Mutating a helical minibinder against holo-[acyl-carrier-protein] synthase

The starting design is a 67-residue, four-helix minibinder that lays its first two helices against bacterial holo-[acyl-carrier-protein] synthase. Every structure and binding outcome here comes from computation, and nothing has been measured.

Target sequence: MKIFLGNDICEIERIGEVFSKYGKKFLTRTFTELEIKYCLSNPNLTAQRLAVRFAVKEAVSKALGVGINKLGWDKGINWKDVEVVRGDNGAVKTRLFNKAKAFEEKLGINEWAVSVSHSRTDALATVIGYSSFPS

Starting design: DPIADMVPGMSAWKVEPLLQTVWDHADDQGDKDKAAQVQALLNQLRADRSPATLAEVKKGLRAVLNQ

Predicted starting complex, target first:
Amino acid sequence: MKIFLGNDICEIERIGEVFSKYGKKFLTRTFTELEIKYCLSNPNLTAQRLAVRFAVKEAVSKALGVGINKLGWDKGINWKDVEVVRGDNGAVKTRLFNKAKAFEEKLGINEWAVSVSHSRTDALATVIGYSSFPS
Amino acid sequence: DPIADMVPGMSAWKVEPLLQTVWDHADDQGDKDKAAQVQALLNQLRADRSPATLAEVKKGLRAVLNQ
């Protein structure tokens, strides 16, 4: 089985500072409407929730092989093309759209395992893209 | 500026939406000079995403943020 690994760590305070300075401009450039609604629903957790989603999106971009050293494909993929979703049990999941979806398909990825954690200061995301075949 | 301190570690993936956000903010404030500076940085990054260009764009973005 081929797996595609990515991770990222994101300082919660720094994301909070970007949000404090730029407000909705930052949110609408970076997050989907669904993500914004969830992150803003509890003001005490907004910076943490934004940081987690920021880290997941970066981790996914790394798993797709589109980090700093692979700048040529970045033209077609937006931060909003990777959406972080909460499942029924509170688990973190991800959905890909548009050109991110096209990359997912080219790599043969049909499943994502997503694990997130945070301290008081940092959010960590780890993602694994893989193919689950019917047996 | 705490945001400027983040910039050296950013991928191009993170730098571009931050540039767009800074442009939007400058435009809303009527700061035509800052908006033009940021637009030039955006144009550079979109034309050439090489590591050298990313480094120059980051320097420019940090300078704008520290104004």
């Amino acid at each position: 089985m081929k797996i595609f690994l990515g991770n990222d760590i994101c300082e919660i305070e720094r994301i909070g500072e970007v949000f404090s300075k730029y407000g909705k401009k930052f949110l609408t450039r970076t997050f989907t409407e669904l993500e914004i609604k969830y992150c803003l629903s509890n003001p005490n957790l907004t910076a943490q929730r934004l940081a987690v989603r920021f880290a997941v999106k970066e981790a996914v971009s790394k798993a797709l092989g589109v980090g700093i050293n692979k700048l040529g494909w970045d033209k077609g993929i937006n931060w909003k093309d990777v959406e972080v979703v909460r499942g029924d049990n509170g688990a973190v999941k991800t959905r890909l759209f548009n050109k991110a979806k096209a990359f997912e398909e080219k790599l043969g990825i049909n499943e994502w395992a997503v694990s997130v954690s945070h301290s008081r200061t940092d959010a960590l995301a780890t993602v694994i893209g893989y193919s689950s075949f019917p047996s | 500026d705490p945001i400027a301190d983040m910039v050296p570690g950013m991928s191009a993936w993170k730098v571009e939406p931050l540039l767009q956000t800074v442009w939007d903010h400058a435009d809303d404030q009527g700061d035509k000079d800052k908006a033009a500076q940021v637009q030039a940085l955006l144009n550079q990054l979109r034309a050439d995403r090489s590591p050298a260009t990313l480094a120059e764009v980051k320097k420019g973005l940090r300078a704008v943020l520290n104004q």

At the binder's N-terminus, Asp1 pairs with target Lys21, while Pro2, Ile3 and Met6 cover the target helix around Val18. On binder helix 2, Trp13, Lys14 and Pro17 gather around target Trp79, with Lys14 also reaching target Asp8. Further along, binder Thr21, Val22 and His25 meet target Tyr22, and binder Asp24 and Asp28 form salt bridges with target Arg29 and Lys25, respectively. Each mutant is built on, and compared with, the best design so far, called the reference.

1. Q20R and R49F change binder Gln20, which rests on target Arg29, and the loop residue Arg49, which lies against target Leu71 and Asp74. If this pair goes in, the reference is predicted to remain the better binder. The mutant cannot be placed reliably. Repulsion from target Arg29 is plausible, but either mutation could be responsible.

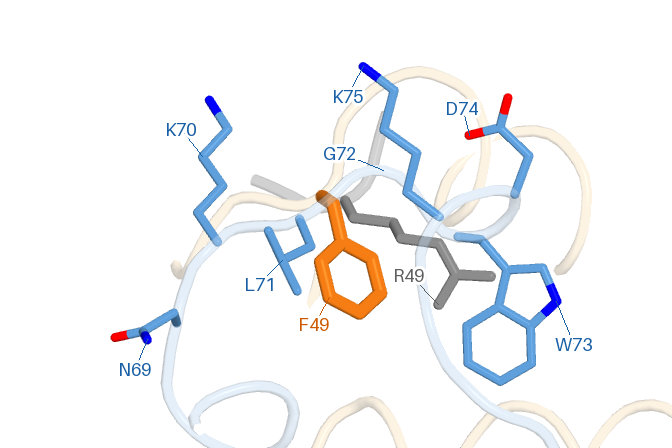
R49F near target Leu71, Trp73 and Asp74, with the old side chain gray, the new one orange and target residues blue. Each close-up shows one of several predicted models, with close polar atoms joined by dashes; a bond that most other predictions lack is treated as absent in the text.

2. R46E reverses a charge on binder helix 3, where Arg46 only grazes target Lys75. Relative to the reference, it seems to leave predicted complex formation about the same. Glu46 makes no lasting contact, which suggests a peripheral position, and the mutation is not kept.

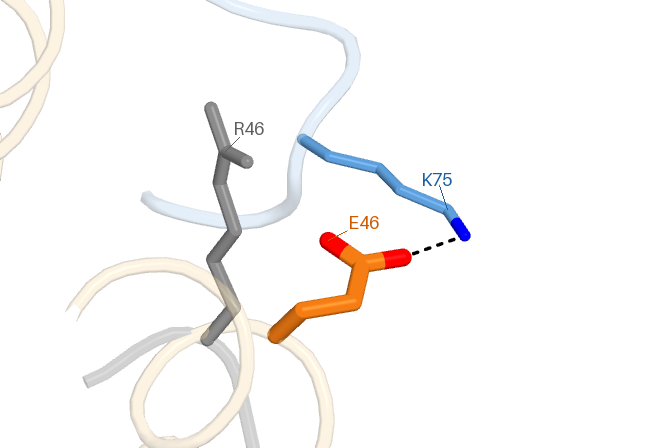
R46E beside target Lys75.

3. H25F replaces a helix 2 histidine lying on target Tyr22, and L54F changes a helix 4 leucine with no regular target contact. Together they weaken predicted affinity. No dependable binding mode emerges, so the contacts cannot separate a poor fit at target Tyr22 from a disturbance within the binder.

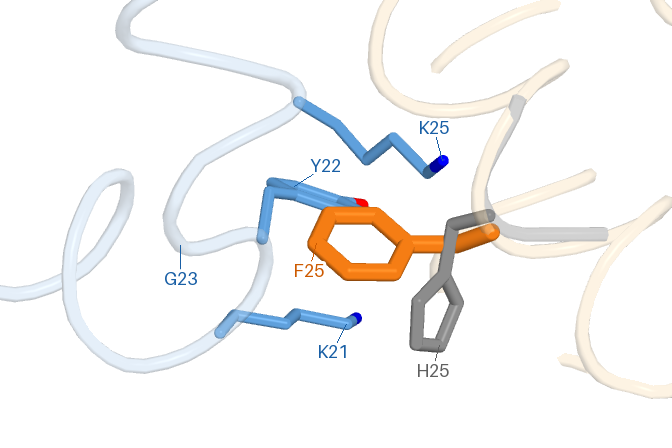
H25F laid onto the reference pose, near target Lys21, Tyr22 and Lys25.

4. S11D alters a binder loop serine that brushes target Glu58, while L54M revisits the helix 4 site away from the interface. The affinity prediction comes back lower, with an uncertain pose. A carboxylate beside target Glu58 may be repelled, although S11D is not tested alone.

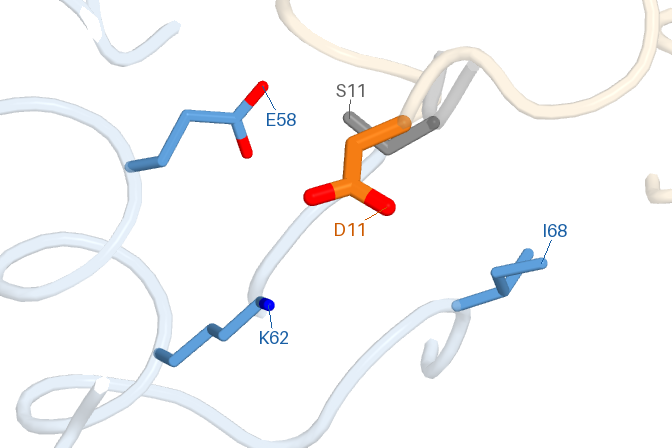
S11D with target Glu58, Lys62 and Ile68.

5. M6Y puts an aromatic ring on helix 1, where binder Met6 touches target Arg14 and Val18. Predicted binding stays put, and so does the reference. Tyr6 keeps the Arg14 contact and gives up Val18, so this position appears to have some latitude.

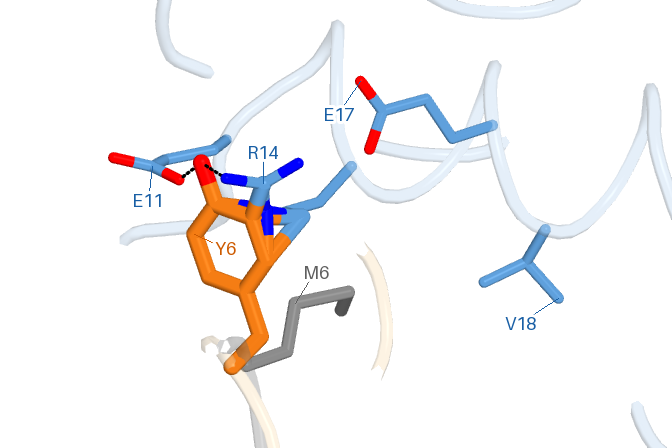
M6Y among target Glu11, Arg14, Glu17 and Val18.

6. T21I changes the helix 2 threonine that sits against target Tyr22, Lys25 and Phe26. With this mutation, the design is expected to outperform the reference. Ile21 contacts target Tyr22, Phe26 and Arg29, and replacing a hydroxyl with hydrocarbon probably suits those aromatic rings. The binder's N-terminal contacts also rearrange: Asp1 gains a hydrogen bond to target Tyr22 and Pro2 reaches target Val18, while Ile3 and Met6 lose some packing. T21I is carried forward.

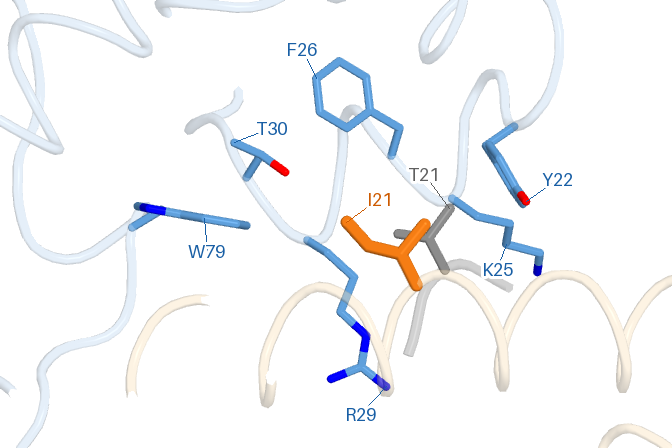
T21I with target Tyr22, Lys25, Phe26 and Arg29.

7. I3R replaces the helix 1 isoleucine that now lies on target Val18 and Tyr22. Relative to the reference, it seems to strongly disfavor complex formation in the model. No convincing pose remains, likely because a long, charged side chain is a poor cover for this nonpolar patch.

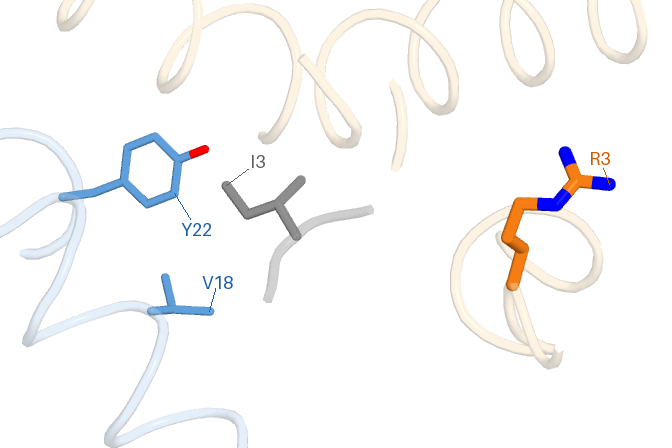
I3R laid onto the reference pose, with target Val18 and Tyr22.

8. Q20R returns, this time with L45R. Binder Gln20 touches target Arg29, and Leu45, on helix 3, touches target Trp73. The pair weakens computed affinity. The binder shifts, Arg20 lies against the like-charged target Arg29, and Arg45 loses the tryptophan contact. Binder Asp1 also loses its hydrogen bond to target Tyr22. Repulsion would fit both mutants containing Q20R, but neither isolates it.

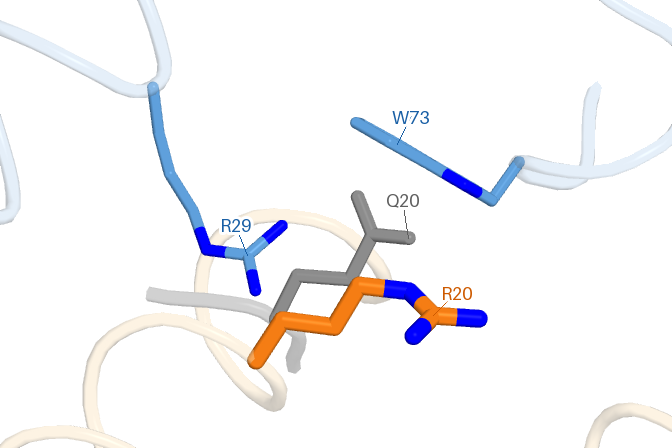
Q20R with target Arg29 and Trp73.

9. W13Y and E16R both fall on helix 2. In the reference, Trp13 contacts target Ser61, Gly67 and Trp79, and Glu16 leans on target Trp73. Predicted affinity is flagged as down, and the binder's placement is unresolved. Tyrosine may fill the tryptophan's space less well, though the charge reversal could matter as much.

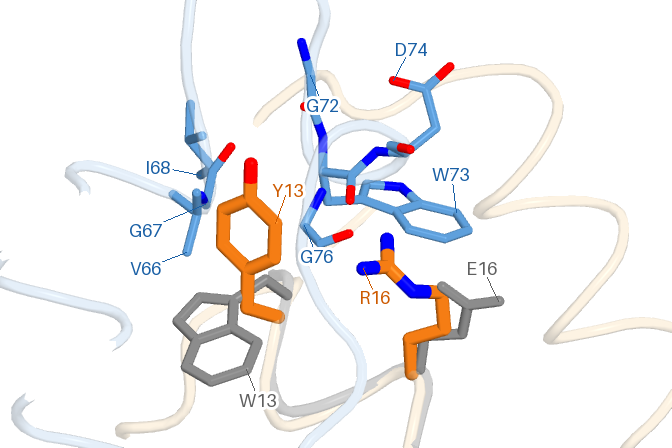
W13Y and E16R laid onto the reference pose, near target Gly67, Trp73 and Asp74.

10. L45F and R46E change neighbors on helix 3, where Leu45 meets target Trp73 and Arg46 has no persistent partner. Modelled binding goes down, with no trustworthy pose to inspect. R46E alone is neutral in the starting design, so suspicion falls on the bulkier Phe45, though the background now differs.

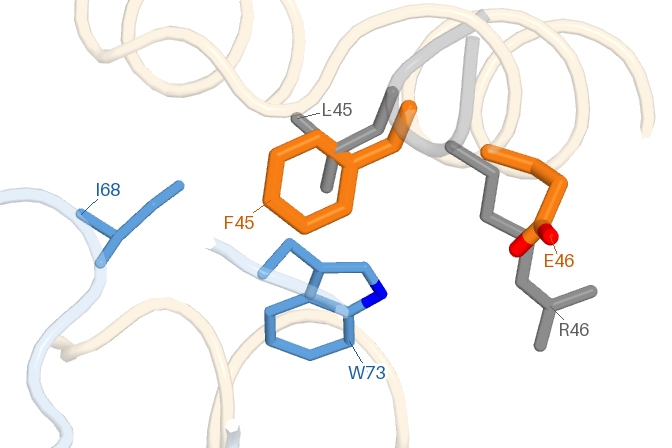
L45F and R46E with target Ile68 and Trp73.

11. D1N swaps the binder's first side chain for its amide. Asp1 has a salt bridge to target Lys21 and a hydrogen bond to target Tyr22. If the swap is made, the reference is expected to bind better. Asn1 holds neither partner, although binder Ile3 regains target Glu17 and Lys21. Since the shape hardly changes, the missing charge is the likely cause.

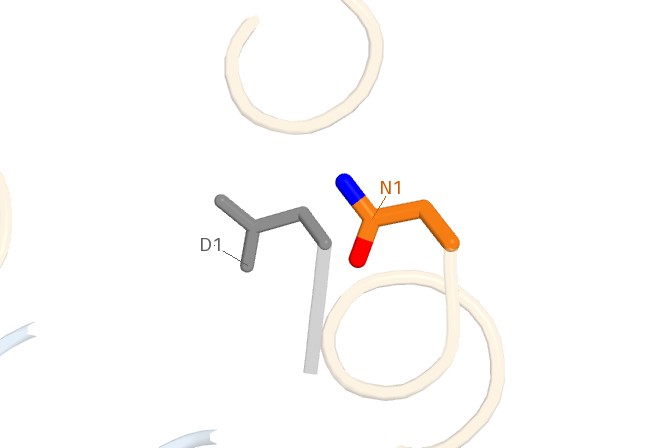
D1N with the old binder laid onto the new pose, and no target residue close enough to draw.

12. I21Q replaces the binder isoleucine lying against target Tyr22, Phe26 and Arg29. Compared with the reference, complex formation is predicted to be much less favorable. The mutant has no reliable pose, plausibly because burying an amide against aromatic rings strips away its water with little compensation.

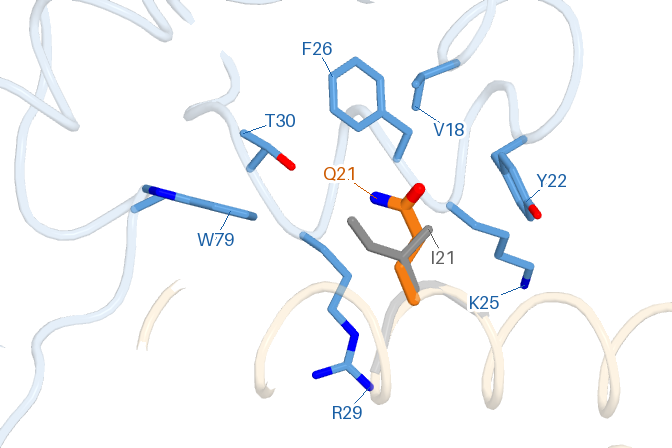
I21Q laid onto the reference pose, with target Tyr22, Phe26 and Arg29.

13. D1Y and I21H change both the aspartate at target Lys21 and Tyr22 and the isoleucine at target Tyr22, Phe26 and Arg29. They sharply weaken predicted affinity and leave no credible complex. Losing a salt bridge and adding polarity at a nonpolar contact could each contribute, in unknown shares.

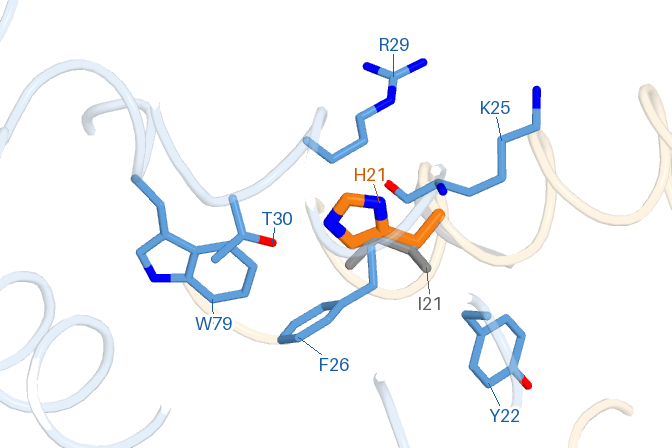
I21H laid onto the reference pose, near target Tyr22, Phe26 and Arg29.

14. D1H, on its own, puts an imidazole in place of the carboxylate that engages target Lys21 and Tyr22. The affinity prediction comes back far lower, and the pose is doubtful. As with asparagine, the negative charge is gone, but the contacts do not explain why histidine costs more.

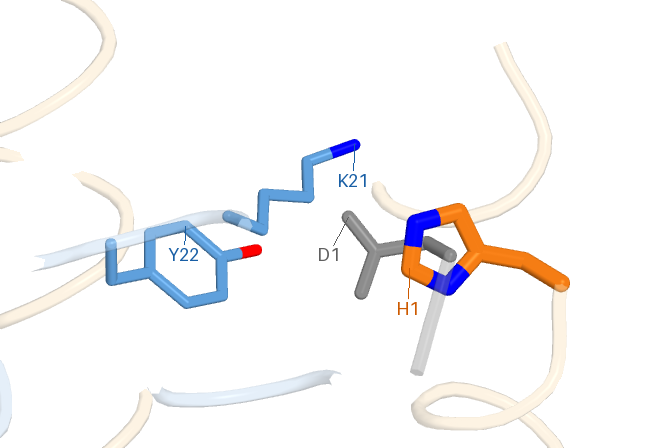
D1H beside target Lys21 and Tyr22.

15. I21N places a short amide where binder Ile21 meets target Tyr22, Phe26 and Arg29. Predicted binding drops steeply, and the mutant finds no clear placement. Glutamine and asparagine both fare badly despite their different lengths, which points to polarity or lost branching more than reach.

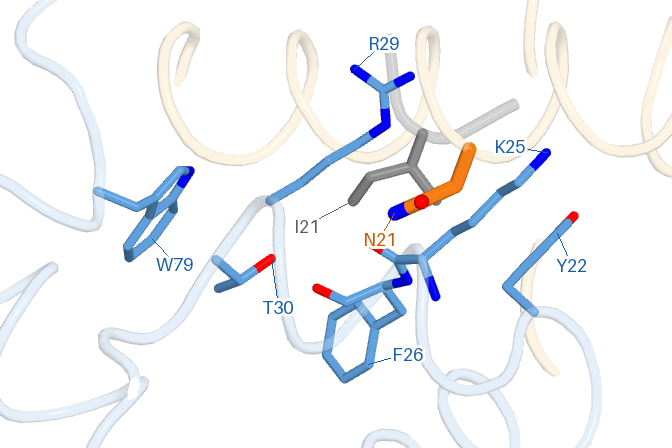
I21N with target Tyr22, Phe26, Arg29 and Trp79.

16. D28W changes the aspartate late in binder helix 2 that forms a salt bridge with target Lys25. If it goes ahead, the reference is predicted to be the better binder by a wide margin. There is no dependable pose, but tryptophan cannot supply the charge pairing, and its bulk may be hard to accommodate.

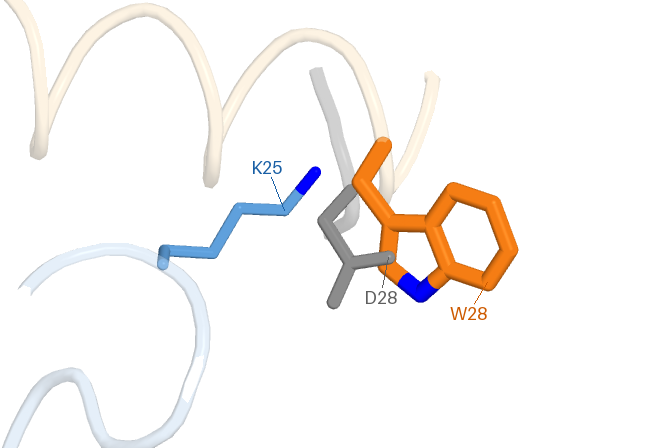
D28W beside target Lys25.

17. P17L replaces the helix 2 proline touching target Trp79, and A63E changes a helix 4 alanine with no stable target contact. Relative to the reference, the pair seems to strongly favor complex formation in the model. Leu17 keeps Trp79 and adds target Arg29, Thr30 and Phe54, while Glu63 stays off the interface. The binder's N-terminal contacts return to their starting pattern, and its Lys14 loses a salt bridge to target Glu58. Leucine plausibly fills a hydrophobic recess and regularizes the helix, but its effect is not separated from that of A63E. Both are carried forward.

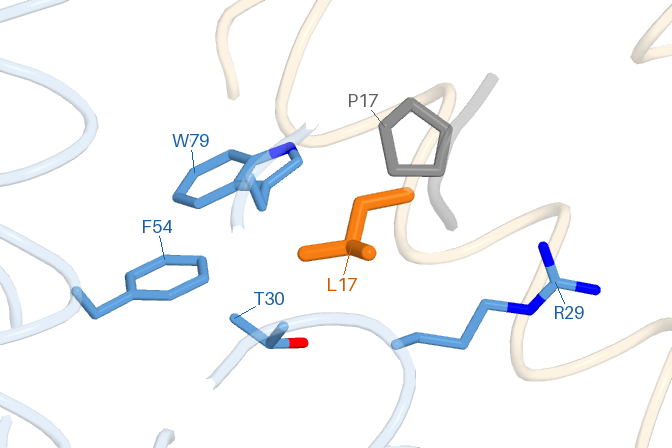
P17L with target Arg29, Thr30, Phe54 and Trp79.

18. K14M changes the helix 2 lysine that pairs with target Asp8 and runs along target Phe54, Glu58 and Trp79. It greatly weakens predicted affinity. Met14 retains only Phe54, while binder Leu17 loses that same residue and binder Met6 loses target Val18. Methionine mimics lysine's long chain without its charge, so the salt bridge probably helps seat the whole region.

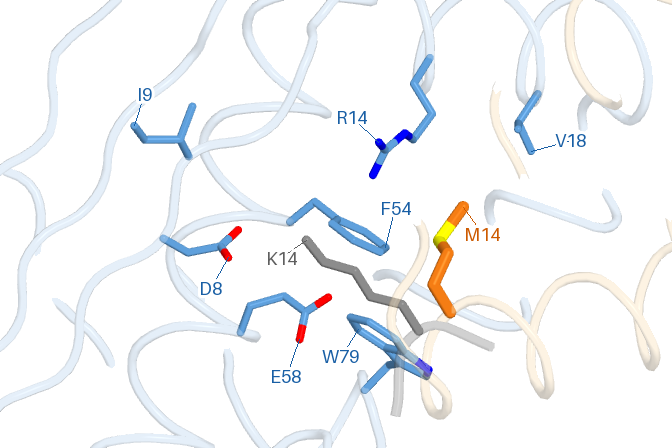
K14M with target Asp8, Phe54, Glu58 and Trp79.

The best design overall is mutant 17, which carries T21I, P17L and A63E. It is predicted to bind far better than the starting design, and its interface is modelled with confidence.

Final design: DPIADMVPGMSAWKVELLLQIVWDHADDQGDKDKAAQVQALLNQLRADRSPATLAEVKKGLREVLNQ

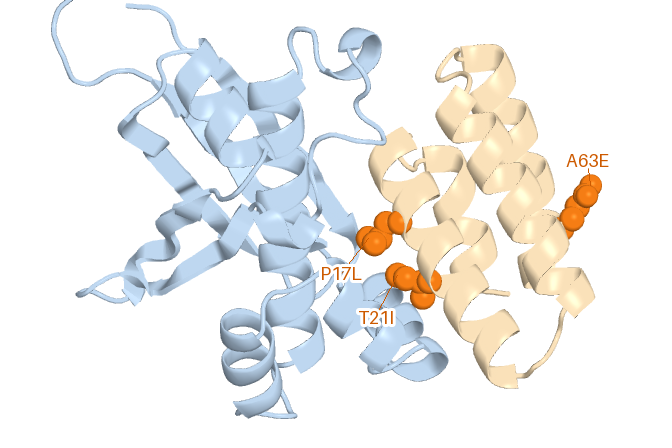
The whole final complex, with the target pale blue, the binder pale orange and the side chains that differ from the start as orange spheres.

For this target, the predictions favor a helix with an aliphatic center and complementary charges around it. Binder position 21 does best with isoleucine against target Tyr22 and Phe26, and the best design has leucine at position 17 against target Phe54 and Trp79. Around that center, single mutations support keeping binder Lys14 for target Asp8, Asp1 for target Lys21 and Asp28 for target Lys25, along with the nonpolar Ile3 over target Val18 and Tyr22. The case for keeping binder Trp13, His25 and Leu45 is softer, since it rests on double mutants.

The predictions disfavor amides at binder position 21, arginine at position 3 and the removal of any of those three charges. More tentatively, they argue against placing like charges beside target Arg29 or Glu58. Binder positions 6 and 46 tolerate the single mutations tried, with no predicted gain.